The target was a bacterial ribonuclease P protein component: MVISSTTGFTLKENIKLKDKKRINYIFNNGSKKIQKVSIVFYVSSQRFRFLISFKRKLFNAVKRNSLKRRIKEFIRLNQYCLKKIDCSILIIRSPSSNGQLLKELGFLLDR

The starting binder was a 90-residue miniprotein: NEEELDEGYSPEAREAAKLLRQLMILYGPDDDAENLGDELVAEASPDELFNKLGNLFDAIEKSGEMSDKEIKKMFKSYKKAKKRYLKKQQ

The predicted pose of the binder on its target:
């Protein structure tokens, strides 16, 4: 069941990946999942943490914020089923549909 | 400024640092793009610079992003710098 986006399941600040040395480690040693509209750079971790990146020239601020909200909502709704990884989620193309984005975000699920 | 402070790098390592900063402006995180480029270059050995660039360009190539003129130009600069770097290693 979907909980209101404003209640109970707000993403905590500690689920966002902000440690720049860890981000540096991802780009130096990480694995890549390359899909149609997204690329995920990631490493194994004790929990799920993420950051969101964009091909900035492709997306204005309104579009980036809309995509961020959709990605965060997916993560919030699935927070107990996520892989234990630190990752950078890079959006490189406009998804053809919400279904396309959600299908690719399925990679983040722990089966 | 920060590029001038990289006086210890060879020309090809300096070019790698510049390219890595440019990639982080183009593809970096929405919240911290301006700082991440500096962090990825800070304290990096030339091997680490080229390794990170290689990983980024591998993903860019496999995702079809190389059709972009700006990215293709950056990739050509990367290949030239890497070739020079590897030649000096021998």
């Amino acid at each position: 069941m979907v909980i209101s986006s404003t209640t109970g399941f707000t993403l905590k600040e500690n689920i966002k990946l902000k440690d720049k040395k860890r981000i540096n480690y991802i780009f130096n040693n990480g694995s890549k999942k390359i899909q149609k509209v997204s690329i995920v750079f990631y490493v194994s971790s004790q929990r799920f943490r993420f950051l969101i990146s964009f091909k900035r020239k492709l997306f204005n601020a309104v579009k980036r914020n809309s995509l961020k909200r959709r990605i965060k909502e997916f993560i919030r709704l699935n927070q107990y089923c996520l892989k234990k990884i630190d990752c950078s989620i890079l959006i490189i193309r406009s998804p053809s549909s919400n279904g396309q984005l959600l299908k690719e975000l399925g990679f983040l699920l722990d089966r | 400024n920060e590029e001038e402070l990289d006086e210890g790098y060879s020309p090809e390592a300096r070019e790698a640092a510049k390219l890595l900063r440019q990639l982080m402006i183009l593809y970096g995180p929405d919240d911290d793009a301006e700082n991440l480029g500096d962090e990825l270059v800070a304290e990096a050995s030339p091997d680490e610079l080229f390794n990170k660039l290689g990983n980024l360009f591998d993903a860019i190539e496999k995702s079809g992003e190389m059709s972009d003129k700006e990215i293709k130009k950056m990739f050509k600069s990367y290949k030239k710098a890497k070739k020079r770097y590897l030649k000096k290693q021998q």

The site combined a basic patch (target R56, K57, R64 and K68), a largely hydrophobic strand surface (I34, I39 and F41) and a helix bearing K20, I23, N24, F27 and N28. The binder met the patch chiefly through the end of its first helix and the following loop, while its second and third helices covered the rest. Every structure and outcome here reflects a model's prediction, not a laboratory result. Each trial was compared with the parent sequence, the best design up to that point.

The first trial made N35Q/E48Y, and all told, the variant was predicted to bind more weakly. Binder position 35, in the second helix, only grazed target K20 before and after, as did position 48, in the third helix, at target N28. The contacts did not explain the loss, although removing an acid might be unfavorable against so basic a protein.

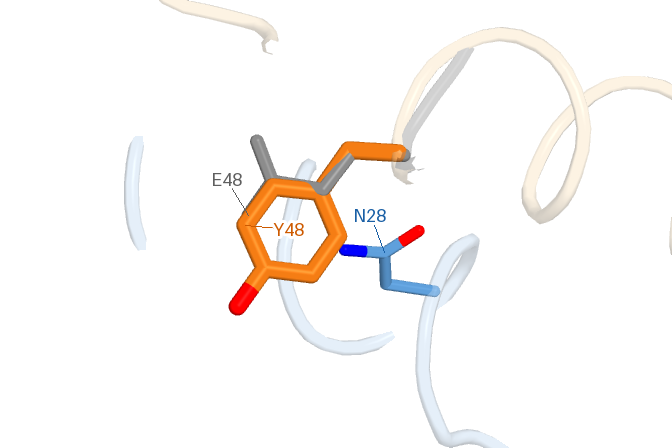
E48Y beside target N28, with the old side chain in gray, the new one in orange and target residues in blue. In every panel, a dashed line is a polar contact in that particular model; the text goes by what most predictions agree on, which may be fewer bonds.

Through N51Y/A59V the third helix was modified, and predicted affinity held about steady. Tyrosine gave up the hydrogen bonds that binder N51 had made to target N28, while valine kept alanine's packing against target K32, I39 and F41. Binder K52 and N55 lost contacts, but I25 and Y27 gained backbone hydrogen bonds, which may have compensated. The parent was retained.

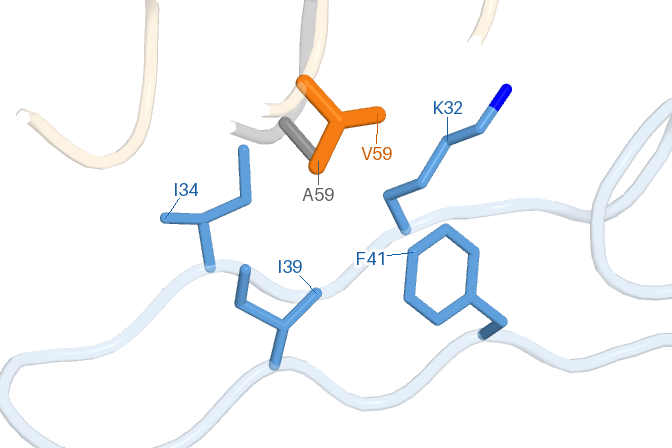
A59V among target K32, I34, I39 and F41.

The outcome of G28A/E48F for engagement of the target was a large predicted loss. Phenylalanine packed against target N28, where glutamate had scarcely reached, and binder position 28, in the loop after the first helix, remained only lightly in touch. Binder D58 stopped packing against target K32. Glycine permits backbone turns that alanine resists, so loop strain was possible, but its effect could not be separated from the lost charge.

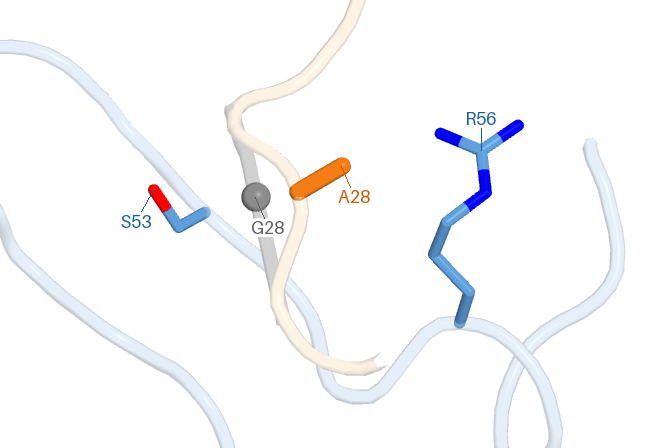
G28A near target S53 and R56.

Carrying E48R/L56M/E70S, the binder was greatly impaired in modelled binding. Binder L56, in the third helix, had packed against target F27 and F41, whereas methionine merely brushed F27. Serine removed the fourth helix's salt bridge to target K57, and binder D30 lost its bridge to target R56. With arginine also reversing the charge at 48, poorer packing and poorer electrostatics were both plausible causes.

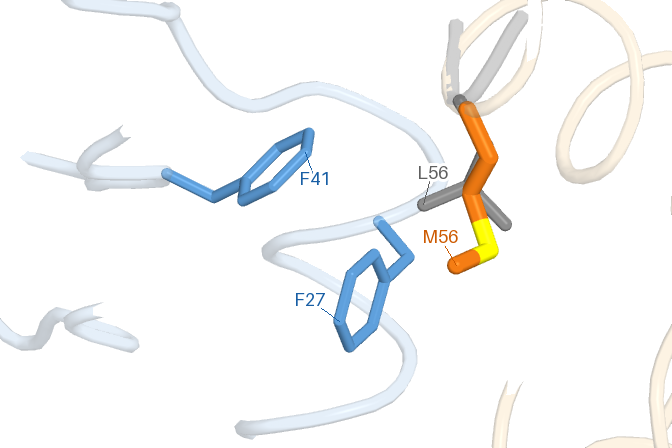
L56M beside target F27 and F41.

Owing to E48D/K52L, the complex was predicted to weaken. Leucine preserved the packing of binder K52 against target F27 and N28 but could not supply its hydrogen bond to N24. Aspartate kept both the charge and the marginal contact at 48. Binder A59 stopped packing against target K32, yet contacts were gained elsewhere, including a salt bridge from binder D31 to target K68, so the cause remained unclear.

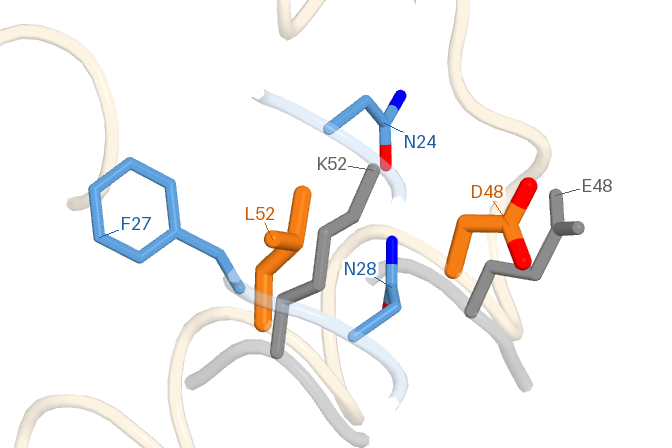
K52L and E48D with target N24, F27 and N28.

The D31E/L56I variant was, all told, predicted to bind more strongly. The longer loop acid still only skirted target K68, and isoleucine packed against target F27 while losing F41. The gains lay elsewhere: binder I25 and P29 made backbone hydrogen bonds to target R56, and binder Y27 made one to target S53. Better seating of the loop was possible, though these bonds had also appeared in unimproved variants. Both mutations passed into the new parent sequence.

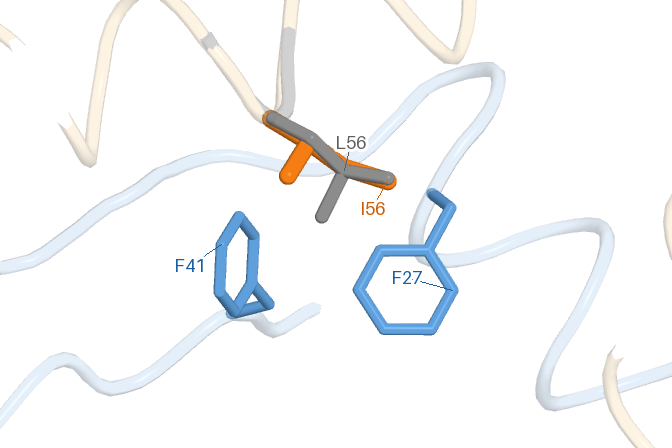
L56I beside target F27 and F41.

With A33Y/E48R, predicted affinity fell sharply, and no reliable binding arrangement emerged. Binder A33, early in the second helix, had sat at the fringe of target R56. A tyrosine might have crowded that region, and arginine at 48 again brought positive charge toward a basic target, but no contacts were available to test either idea.

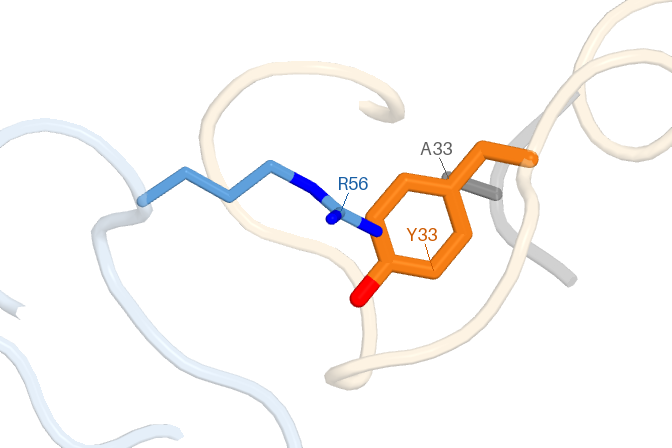
A33Y near target R56, with the variant laid onto the parent's pose.

For D30N/N51Q/A59H, the outcome was a large predicted loss, with the binder's placement left uncertain. In the parent, loop residue D30 formed salt bridges with target R56, R64 and K68, which neutral asparagine could not reproduce. Glutamine lengthened the amide that bonded to target N28, and histidine put a polar ring where alanine had fitted against target I34, I39 and F41. Any of these could have contributed.

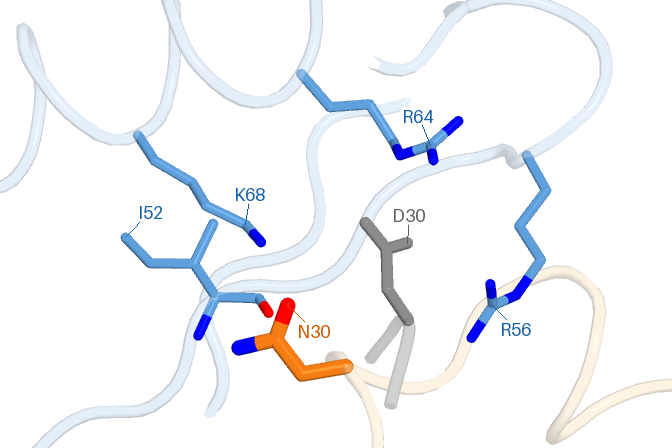
D30N among target I52, R56, R64 and K68, with the variant superposed on the parent's pose.

Carrying E48Q/N51G, the binder was predicted to be much poorer than its parent. Glutamine remained at the edge of target N28, while glycine abandoned the hydrogen bonds to that residue. Since N51Y had shed the same bonds in a neutral trial, their loss alone seemed insufficient. Glycine's tendency to destabilize helices, or the missing charge at 48, may have mattered.

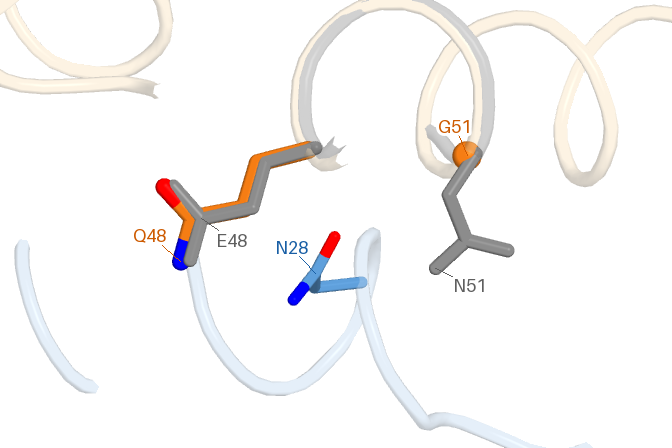
N51G and E48Q beside target N28.

Owing to D30L/A33I, the modelled complex weakened greatly. Leucine still packed against target R64 but lost the salt bridges to R56, R64 and K68, and binder D32 lost its bridge to target K20. Isoleucine at 33 gained packing against target I23. The likeliest inference was that added hydrophobic contact could not repay leaving the basic cluster without its carboxylate.

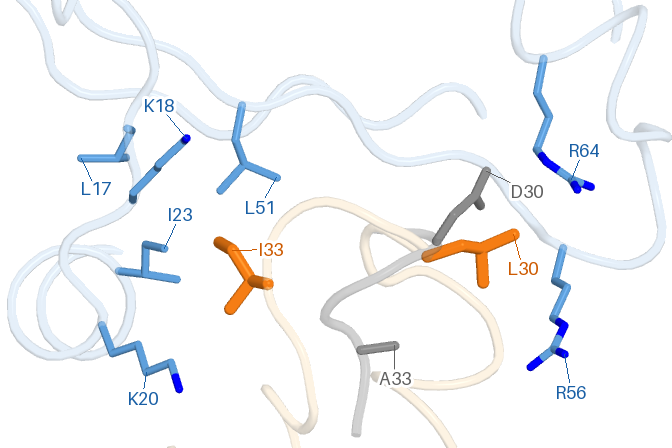
D30L and A33I amid target residues including K20, I23, R56 and R64.

Taken together, L36W/E48V/E70A gave a variant expected to bind more weakly. Tryptophan extended the second helix's packing from target I23 to K20 as well. Valine hardly met target N28, and alanine forfeited the salt bridge to target K57. The removal of two acids could have masked any benefit from the ring.

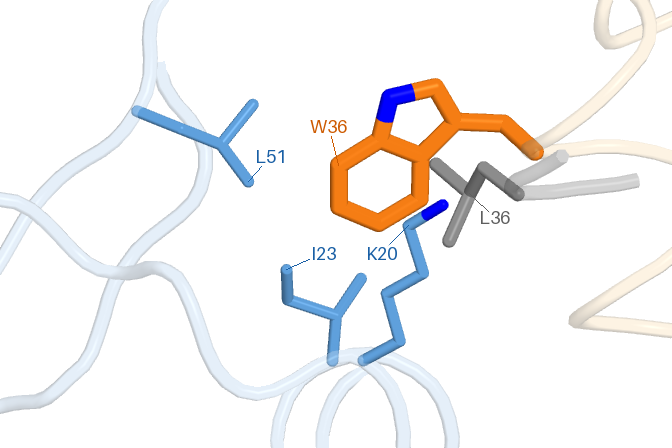
L36W near target K20, I23 and L51.

The binder was next altered through D32N/N51D/A59D, and its predicted affinity dropped steeply, leaving no dependable model of the complex. Binder D32 had paired with target K20, and binder N51 had hydrogen-bonded to target N28, a role in which aspartate could no longer act as a side-chain donor. Aspartate at 59 would have faced hydrophobic target I34, I39 and F41, where burying a charge would probably be costly.

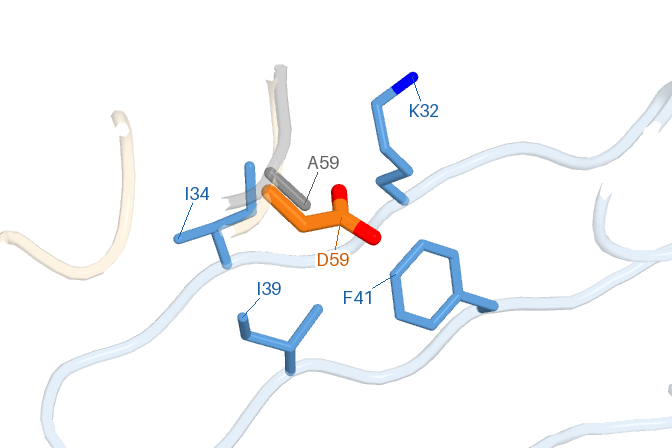
A59D among target K32, I34, I39 and F41, with the variant placed on the parent's pose.

The outcome of I25L/L36F/K52M was a predicted improvement. Leucine at 25, in the first helix, kept the backbone hydrogen bond to target R56. Phenylalanine, like tryptophan before it, packed against both target K20 and I23. Methionine exchanged lysine's hydrogen bond to target N24 for packing against it and kept contact with F27, showing that the bond was dispensable in this setting. Binder E39 replaced D32 as the salt-bridge partner of target K20. Broader packing along the target helix may have helped, though no mutation was isolated. All three were carried forward.

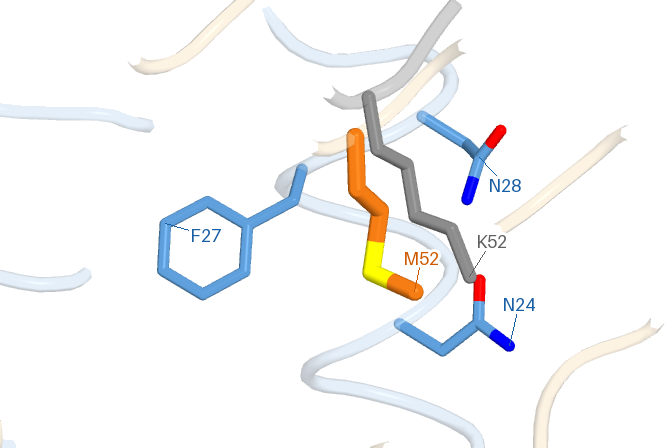
K52M with target N24, F27 and N28.

Carrying S63A/K72R/L86K, the binder was essentially unchanged in predicted binding. Alanine, late in the third helix, preserved serine's packing against target I39 and its backbone hydrogen bond to R93, suggesting that the hydroxyl was unnecessary. Binder positions 72 and 86, in the fourth helix, had no lasting target contact before or after. The parent was kept.

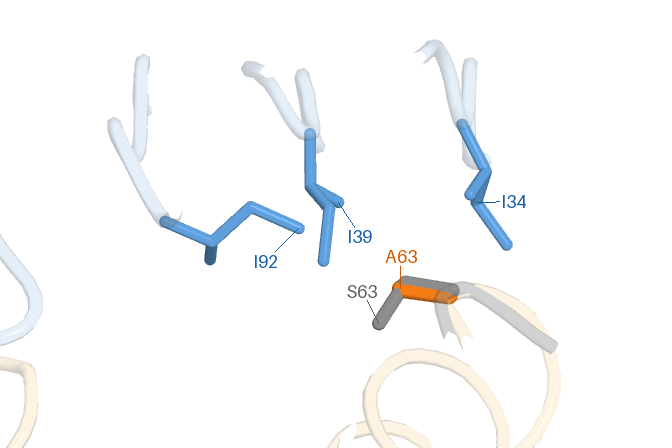
S63A near target I34, I39 and I92.

With E2A/L26D/K62Q, the complex was predicted to hold much as before. Binder position 2 lay outside the interface. Position 26, at the end of the first helix, bonded to target R56 backbone to backbone, which aspartate did as leucine had. Glutamine at 62 packed against target I34 in place of lysine. Binder Y27 and P29 lost contacts with target S53 at no evident cost.

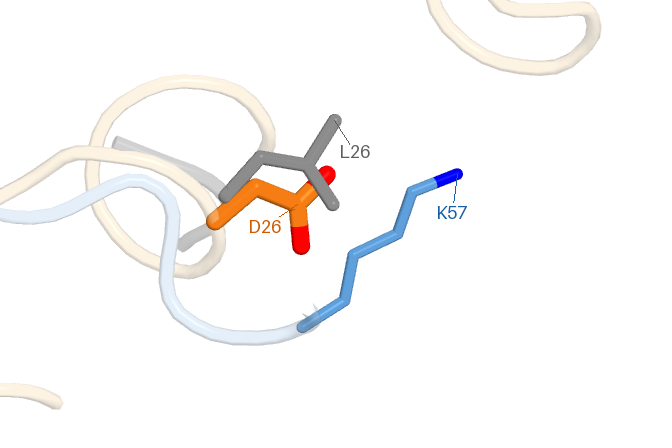
L26D beside target K57.

All told, the A13V/L26D/K62Q variant was expected to bind no differently. Neither alanine nor valine at 13, in the first helix, made steady contact with the target. Binder positions 26 and 62 again kept their interactions, while the same contacts with target S53 lapsed, along with the packing of binder E65 against target I92.

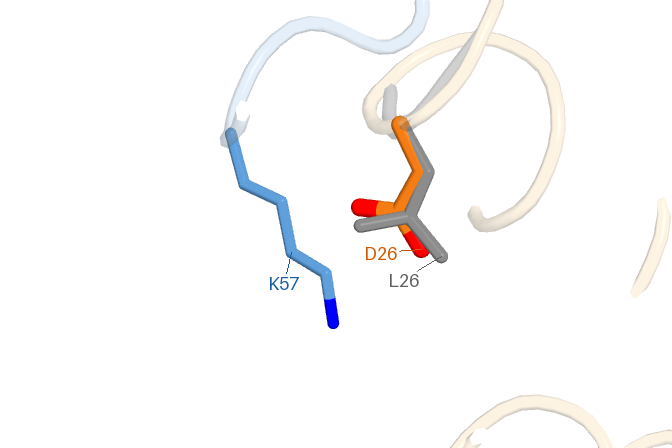
L26D near target K57, in the variant also carrying A13V and K62Q.

When the binder was modified through L26D/K62Q alone, predicted affinity again stayed about level. The backbone bond to target R56 and the packing against target I34 persisted. Although the pair made the binder more negative, neither side chain formed a salt bridge, suggesting that the placement of charge mattered more than its total. Neither mutation was adopted.

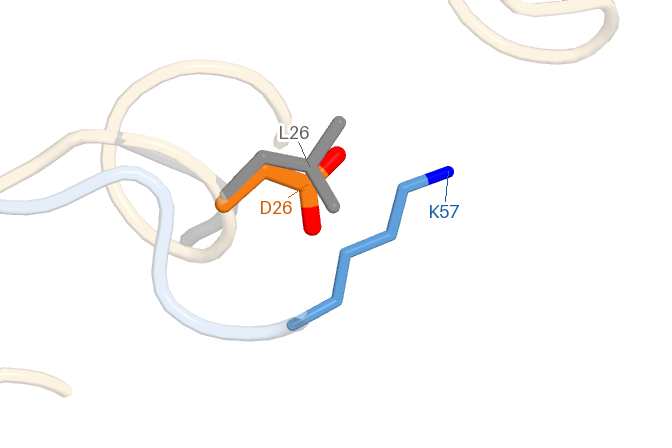
L26D next to target K57, in the variant also carrying K62Q.

The best design overall carried I25L/D31E/L36F/K52M/L56I and was predicted to bind better than the starting sequence, with a confidently modelled interface: NEEELDEGYSPEAREAAKLLRQLMLLYGPDEDAENFGDELVAEASPDELFNMLGNIFDAIEKSGEMSDKEIKKMFKSYKKAKKRYLKKQQ

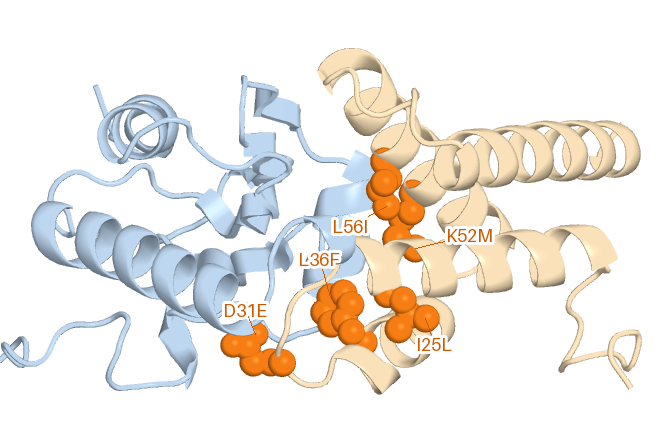
The final complex, with the target in pale blue, the binder in pale orange and side chains that differed from the start as orange spheres.

The predictions favored a binder that held target R56 with the backbone of residues 24 to 26, 28 and 29, and set D30 among target R56, R64 and K68. Further acids met the surrounding charges: binder E39 paired with target K20, D58 with K32, E65 with K55 and R93, and D68 and E70 with K57. Every trial replacing D30, E48 or E70 fared worse, although always alongside other mutations. Even aspartate at 48 appeared in a loss, so glutamate, which in the final model hydrogen-bonded to target N24, was the safer choice.

Along the target helix, the favored combination was hydrophobic F36, L40, M52 and I56 against target I23, F27 and their neighbors, with the amides of binder N51 and N55 bonding around target N28. Position 59 suited a small nonpolar side chain, alanine or valine, against target I39 and F41, while 26, 62 and 63 tolerated the substitutions tried. With the caution that mutations came in groups, the predictions argued against polar or charged residues at 59, glycine at 51, enlargement of G28 or A33, and the removal of acids that faced the target's basic side chains.